Client: The target is a GIY-YIG nuclease family protein from Pelagerythrobacter marinus: MSVYFMTCRSLGQVKIGHSCNPQRRLETLQSGCPMPLVIEATMRGGRAQEMALHSRFAAHRRQGEWFELTPEIDALITERRRAQNDKWFKRQGLVSELEKAA

The starting nanobody is: EVQLVESGGGLVEAGGSLRLSCVASGLISSIDSMAWFRQVPGQEREFVSHIFWSDRSKYYADSVKGRFTISRDNAKNAMYLQMNELKPDDTAVYYCAARGRYGFGGITVSNAKFWGQGTQVTVSS

A model of the two together, with the target as the first chain:
């Protein structure tokens, strides 16, 4: 359901994958990786969206679903993080407006 | 380890202005976002404003939107809250909060990693 961008900033790499539970996926991968991993952004989509991103960034692939964390990919992550954060704060405001009515 | 020190609080008449500062020291490279909360005795800490460290995106509680402005000074590792058109209802202890790198979403009382000791703001009618 969600495409995720999982970064390993210490190695300058990002995994672009899809999962119905990205947080559980992170926990699984982190248990086998000594370097910190962080899901910095997600977007709607499954295999088709993931494959489109893999094709778009093919020149920067390192291994498997891992890519160099280039300025272009980092900019995309930043844009998605901002969009998700906007939604998160809007959701907090909706809860506050409902509490005002109570 | 990060230490946060607030300053700039005080007594001001309704309609006045104050500028709060929060200076971060220590392992500041671990900070991803910062926020202001406020607390009246006997109540829970209330969200006021939030800024993301990397892209400087800013967010405000509805009660302060248009009156308060959050900003950041990279060189001084400082966050500011410009408070204009102050009302007696703005009277509270204001706290600076910070959090390390995280996926997405804002700082909450439960997920904040570091807190300052607070600075008192009192708005007289």
């Amino acid at each position: 359901m969600s495409v995720y961008f999982m970064t390993c900033r210490s190695l300058g790499q990002v995994k672009i994958g899809h999962s119905c539970n990205p947080q559980r996926r992170l926990e699984t991968l982190q248990s086998g990786c000594p370097m910190p991993l962080v899901i910095e952004a997600t977007m709607r989509g499954g295999r088709a969206q993931e494959m489109a991103l893999h094709s778009r960034f093919a020149a920067h692939r390192r291994q498997g679903e891992w890519f160099e964390l280039t300025p272009e990919i980092d900019a995309l992550i930043t844009e998605r993080r901002r969009a998700q954060n906007d939604k998160w704060f809007k959701r907090q405001g909706l809860v506050s407006e409902l509490e005002k009515a109570a | 380890e990060v230490q946060l020190v607030e300053s700039g609080g005080g007594l001001v008449e309704a309609g006045g202005s104050l500028r709060l500062s929060c200076v971060a020291s220590g392992l500041i490279s671990s900070i991803d976002s910062m926020a202001w909360f406020r607390q009246v005795p006997g109540q829970e800490r209330e969200f006021v404003s939030h800024i993301f460290w990397s892209d400087r995106s800013k967010y405000y509680a509805d009660s302060v939107k248009g009156r308060f402005t959050i900003s950041r000074d990279n060189a001084k590792n400082a966050m500011y809250l410009q408070m204009n058109e102050l009302k007696p209802d703005d009277t509270a202890v204001y706290y600076c909060a910070a959090r390390g790198r995280y996926g997405f979403g804002g700082i909450t009382v439960s997920n904040a990693k570091f807190w300052g000791q607070g600075t008192q703001v009192t708005v007289s009618s």

Consultant: Every structure and change in binding described here is predicted rather than measured.

Client: What do the nanobody mutations S57→W, Y59→F, R101→Y and T108→L do together?

Consultant: In CDR2, S57 grazes target R82, while Y59 hydrogen-bonds to target D86 and rests against F89. In CDR3, R101 pairs with target E40, and T108 touches target W88. Computed binding goes down. No reliable pose emerges, so the cause is unclear.

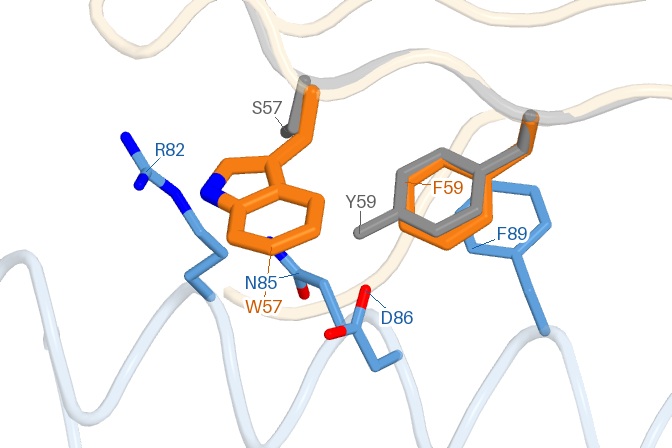
Y59→F and S57→W on the template's pose near target R82, D86 and F89, with old side chains gray, new ones orange and target residues blue. Only one of the repeated predictions is pictured each time, with dashes for its possible hydrogen bonds; the discussion ignores those that don't recur across predictions.

Client: What about Y59→D alone?

Consultant: This replaces the tyrosine contacting target D86 and F89. Predicted affinity is much lower. There is no dependable pose, but aspartate plausibly sacrifices ring packing and repels D86.

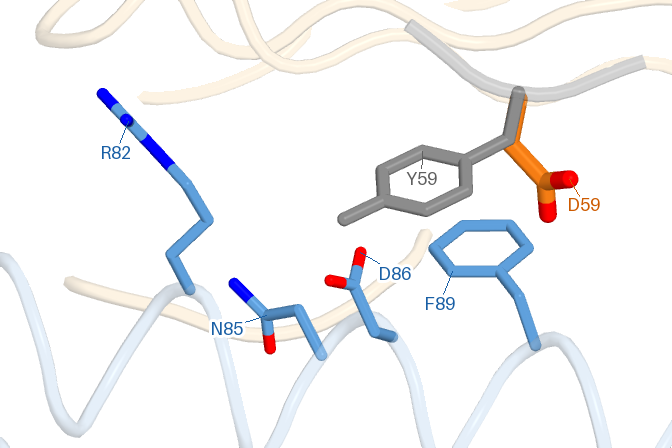
Y59→D on the template's pose, near target D86 and F89.

Client: And D32→L, S57→T, F104→T and G106→F?

Consultant: D32 in CDR1 forms a salt bridge with target R81, F104 touches target Q84, and S57 and G106 make only glancing contact. The predicted effect is negative. Without a trustworthy structure, no single mutation can be blamed.

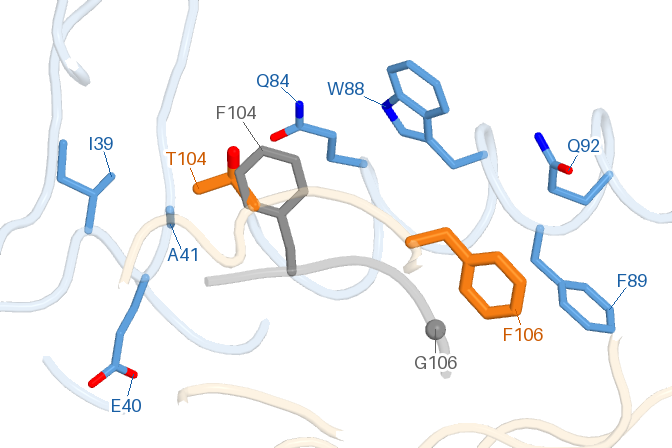
F104→T and G106→F near target Q84, W88 and F89.

Client: How about H50→G, S57→F, F104→V and G106→S?

Consultant: H50 in CDR2 lies against target F89; the others meet target R82, Q84 and W88, respectively. This variant is far less likely to bind, by the model. Its placement is uncertain, though removing two contacting rings may leave gaps.

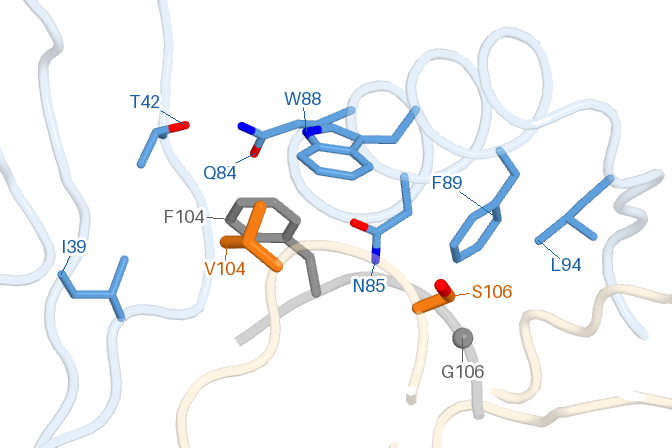
F104→V and G106→S near target Q84, W88 and F89.

Client: What does S57→R do?

Consultant: The serine only skims target R82. Computed binding holds level, so the template stays. Arginine forms a salt bridge with target D86 but sits near positively charged R82, which may cancel the benefit.

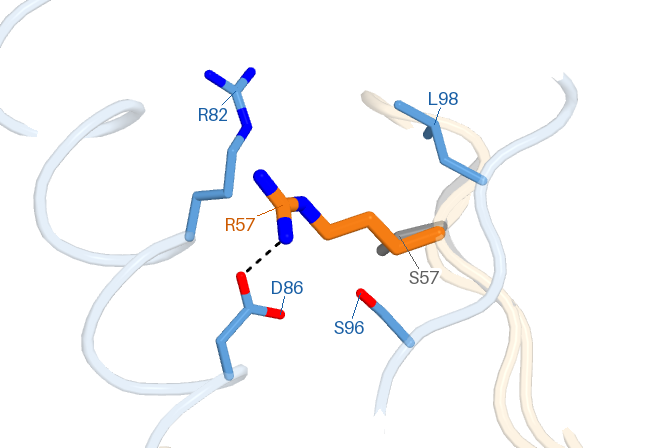
S57→R near target R82 and D86, with the old binder laid onto the new pose.

Client: And Y59→E?

Consultant: Again the ring against target D86 and F89 goes. Computed binding drops sharply, with no reliable pose. As with aspartate, lost packing and charge repulsion are likely reasons.

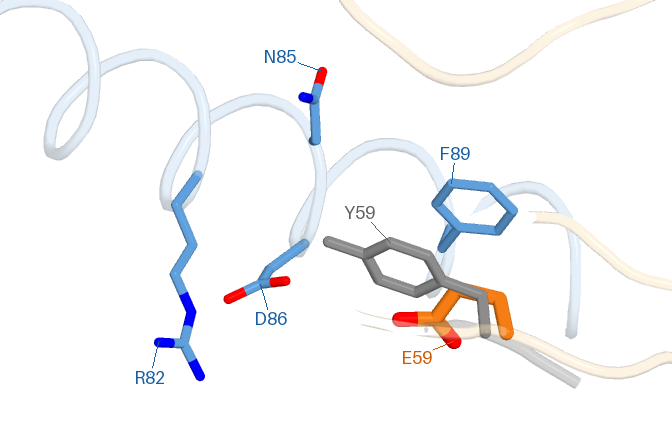
Y59→E near target D86 and F89.

Client: What about Y59→N?

Consultant: A neutral amide replaces the tyrosine beside target D86 and F89. Predicted affinity is lower, though less so than with the acids. The pose is unresolved, but the pattern suggests that losing tyrosine hurts and negative charge adds to the cost.

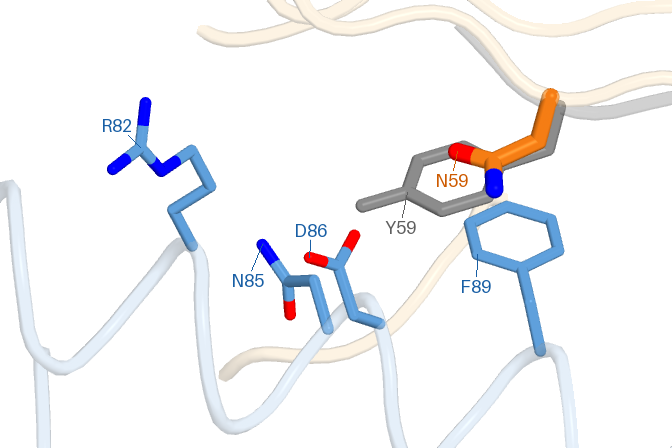
Y59→N near target D86 and F89.

Client: And F52→L?

Consultant: F52 in CDR2 nestles against target N85 and F89. The mutation is predicted to weaken binding. No clear pose results; perhaps leucine cannot reproduce a flat ring's contact.

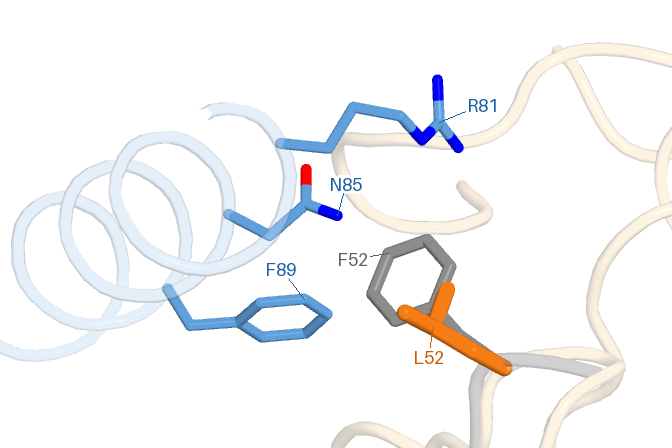
F52→L on the template's pose, near target N85 and F89.

Client: What happens with F52→Y, D55→S, R101→S and G105→E?

Consultant: F52 touches target N85 and F89, D55 and R101 pair with target R82 and E40, and G105's backbone bonds to target N85. Predicted affinity is about unchanged. Y52 keeps the ring contacts, S55 hydrogen-bonds to target R82 and N85, and E105 reaches target W88, possibly offsetting two lost salt bridges.

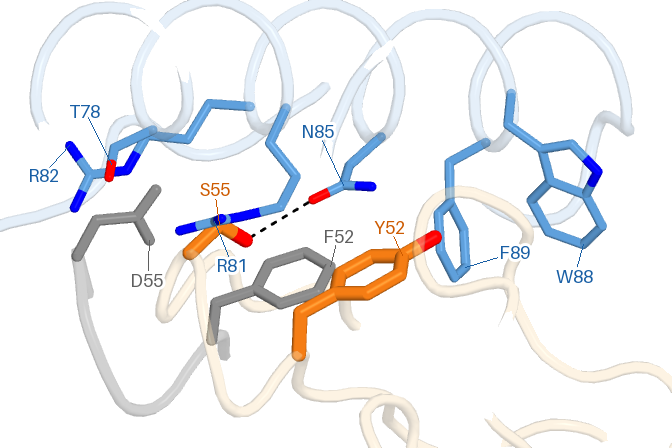
F52→Y and D55→S near target R82, N85 and F89.

Client: And F52→P, R101→Q, G103→A and T108→V?

Consultant: These positions contact target F89, E40, R81 and W88, respectively. The predicted effect is strongly negative, and no pose is dependable. Proline removes the ring and may distort CDR2, but its share isn't isolated.

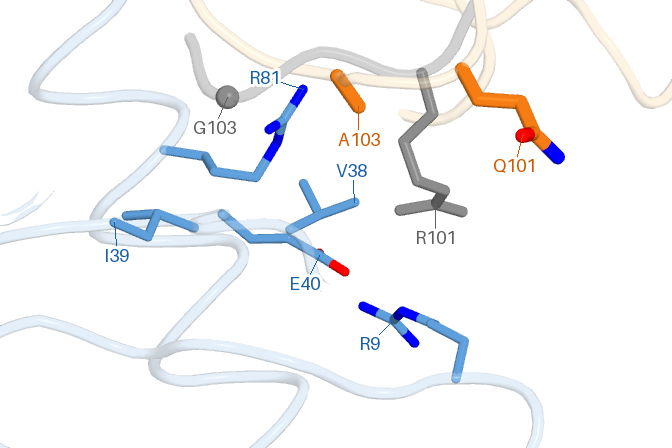
R101→Q and G103→A on the template's pose, near target V38, E40 and R81.

Client: What about G103→M?

Consultant: This CDR3 glycine's backbone hydrogen-bonds to target R81. Computed binding hardly moves, leaving the starting design as the template. Methionine finds no lasting contact, though new hydrogen bonds between binder D62 and target S96 may compensate.

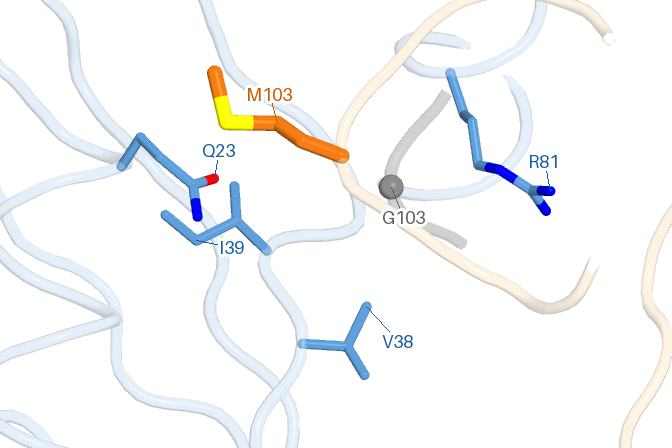
G103→M near target V38, I39 and R81.

Client: How do S30→F, D32→I, S57→R and R101→G fare?

Consultant: S30 in CDR1 has no stable partner, D32 pairs with target R81, and S57 brushes target R82. R101 contacts target V38 and E40, close to the target's like-charged R9. Predicted affinity is higher, and this variant becomes the template.

F30 now lies against target Q30 and P36, I32 covers target V38, and R57 pairs with target D86. G101 makes a backbone-to-backbone hydrogen bond with target I39. Hydrophobic packing and a closer approach by CDR3 may explain the gain, though no mutation earns individual credit.

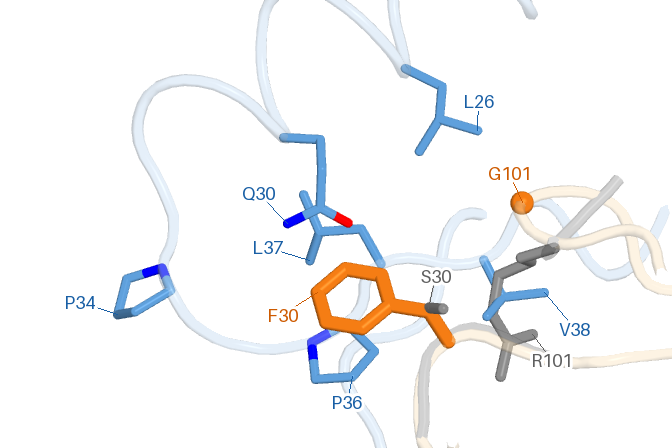
R101→G and S30→F near target Q30, P36 and V38, with the old binder laid onto the new pose.

Client: On that template, what does G105→Q do?

Consultant: The glycine bonds to target N85 through its backbone. The mutation is predicted to strengthen binding and is carried forward. Glutamine keeps that bond and leans on target W88, probably covering ring surface that glycine cannot reach.

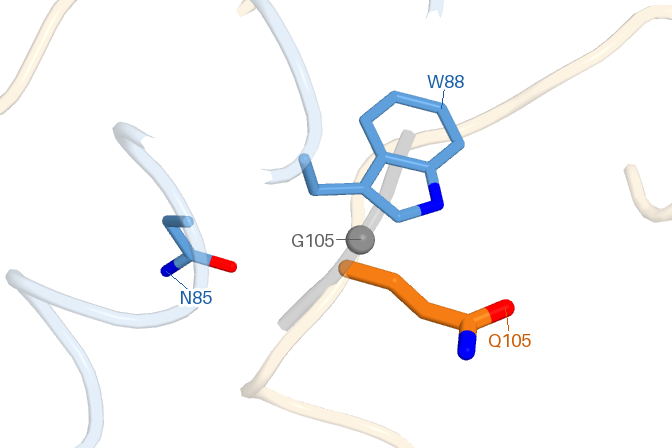
G105→Q near target N85 and W88.

Client: And Q105→E?

Consultant: The glutamine contacts target N85 and W88. The predicted effect is neutral, so it stays. Glutamate retains both contacts and adds a hydrogen bond to W88, suggesting that reach matters more than charge here.

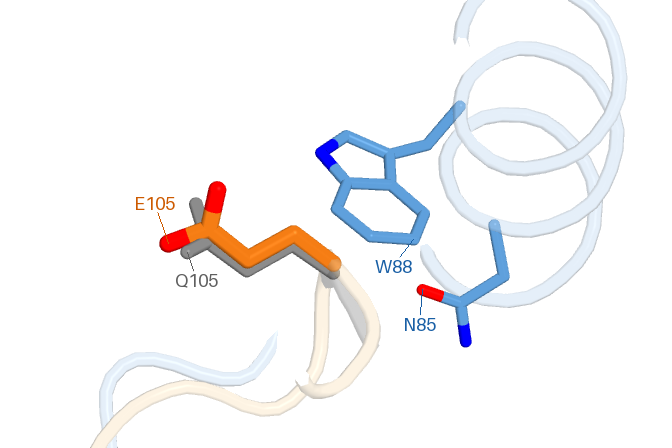
Q105→E near target N85 and W88.

Client: What about F30→S, R57→Y, G101→W and I107→L?

Consultant: F30 touches target P36, R57 pairs with target D86, G101 bonds to target I39, and I107 grazes target W88. Computed binding goes down steeply.

Y57 settles against target R81 and R82, W101 meets target Q23 and I39, and L107 remains peripheral. However, S30 loses contact, and the backbone bond at 101, I32's packing and the salt bridges from binder positions 55 and 57 disappear. The new bulk may shift the interface.

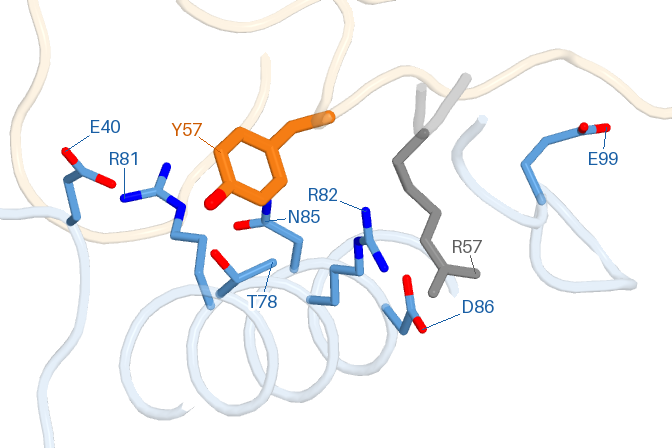
R57→Y near target R81, R82 and D86.

Client: And R57→K?

Consultant: The arginine rests against target R82 and pairs with D86. Predicted affinity is similar, and the template stands. Lysine preserves the salt bridge, so either positive side chain seems to serve.

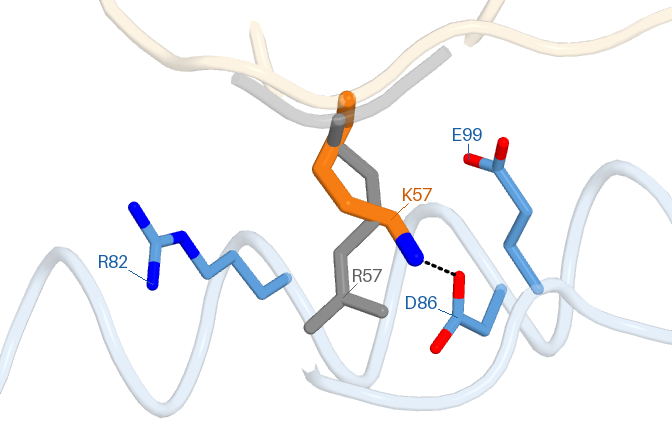
R57→K near target R82, D86 and E99.

Client: Which design is best overall?

Consultant: The one carrying S30→F, D32→I, S57→R, R101→G and G105→Q: EVQLVESGGGLVEAGGSLRLSCVASGLISFIISMAWFRQVPGQEREFVSHIFWSDRRKYYADSVKGRFTISRDNAKNAMYLQMNELKPDDTAVYYCAARGGYGFQGITVSNAKFWGQGTQVTVSS

By the model, it is far more likely to bind than the starting design, with moderate confidence in its interface.

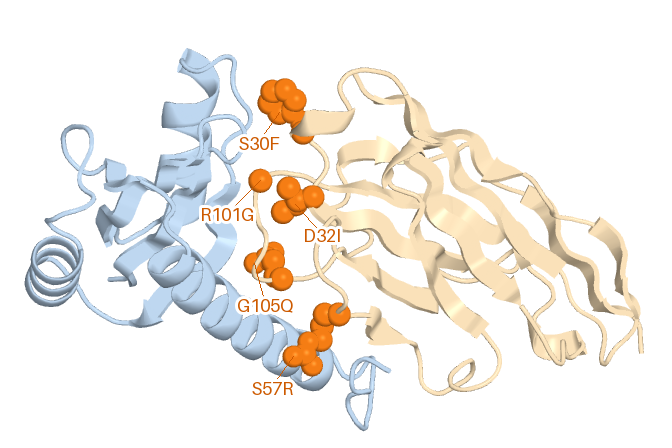
The final complex, with the target pale blue, the binder pale orange and mutated side chains as orange spheres.

Client: What does this target want from a binder?

Consultant: The predictions favor rings around target F89, supplied by binder F47, H50, F52 and Y59. Single mutations support this best at 52 and at 59, where tyrosine also hydrogen-bonds to target D86. Nearby, binder D55 pairs with target R81 and R82, and either arginine or lysine at 57 pairs with D86.

They also favor, as a group, hydrophobic residues at binder 30 and 32 against target P36 and V38, with glycine at 101 bonding to target I39's backbone. Binder F104 lies along that same strand, and glutamine or glutamate at 105 covers target W88.

They argue against acids or asparagine at binder 59 and leucine at 52. More tentatively, since the evidence comes from combinations, avoid shrinking H50 or F104, or adding bulky rings at both 57 and 101.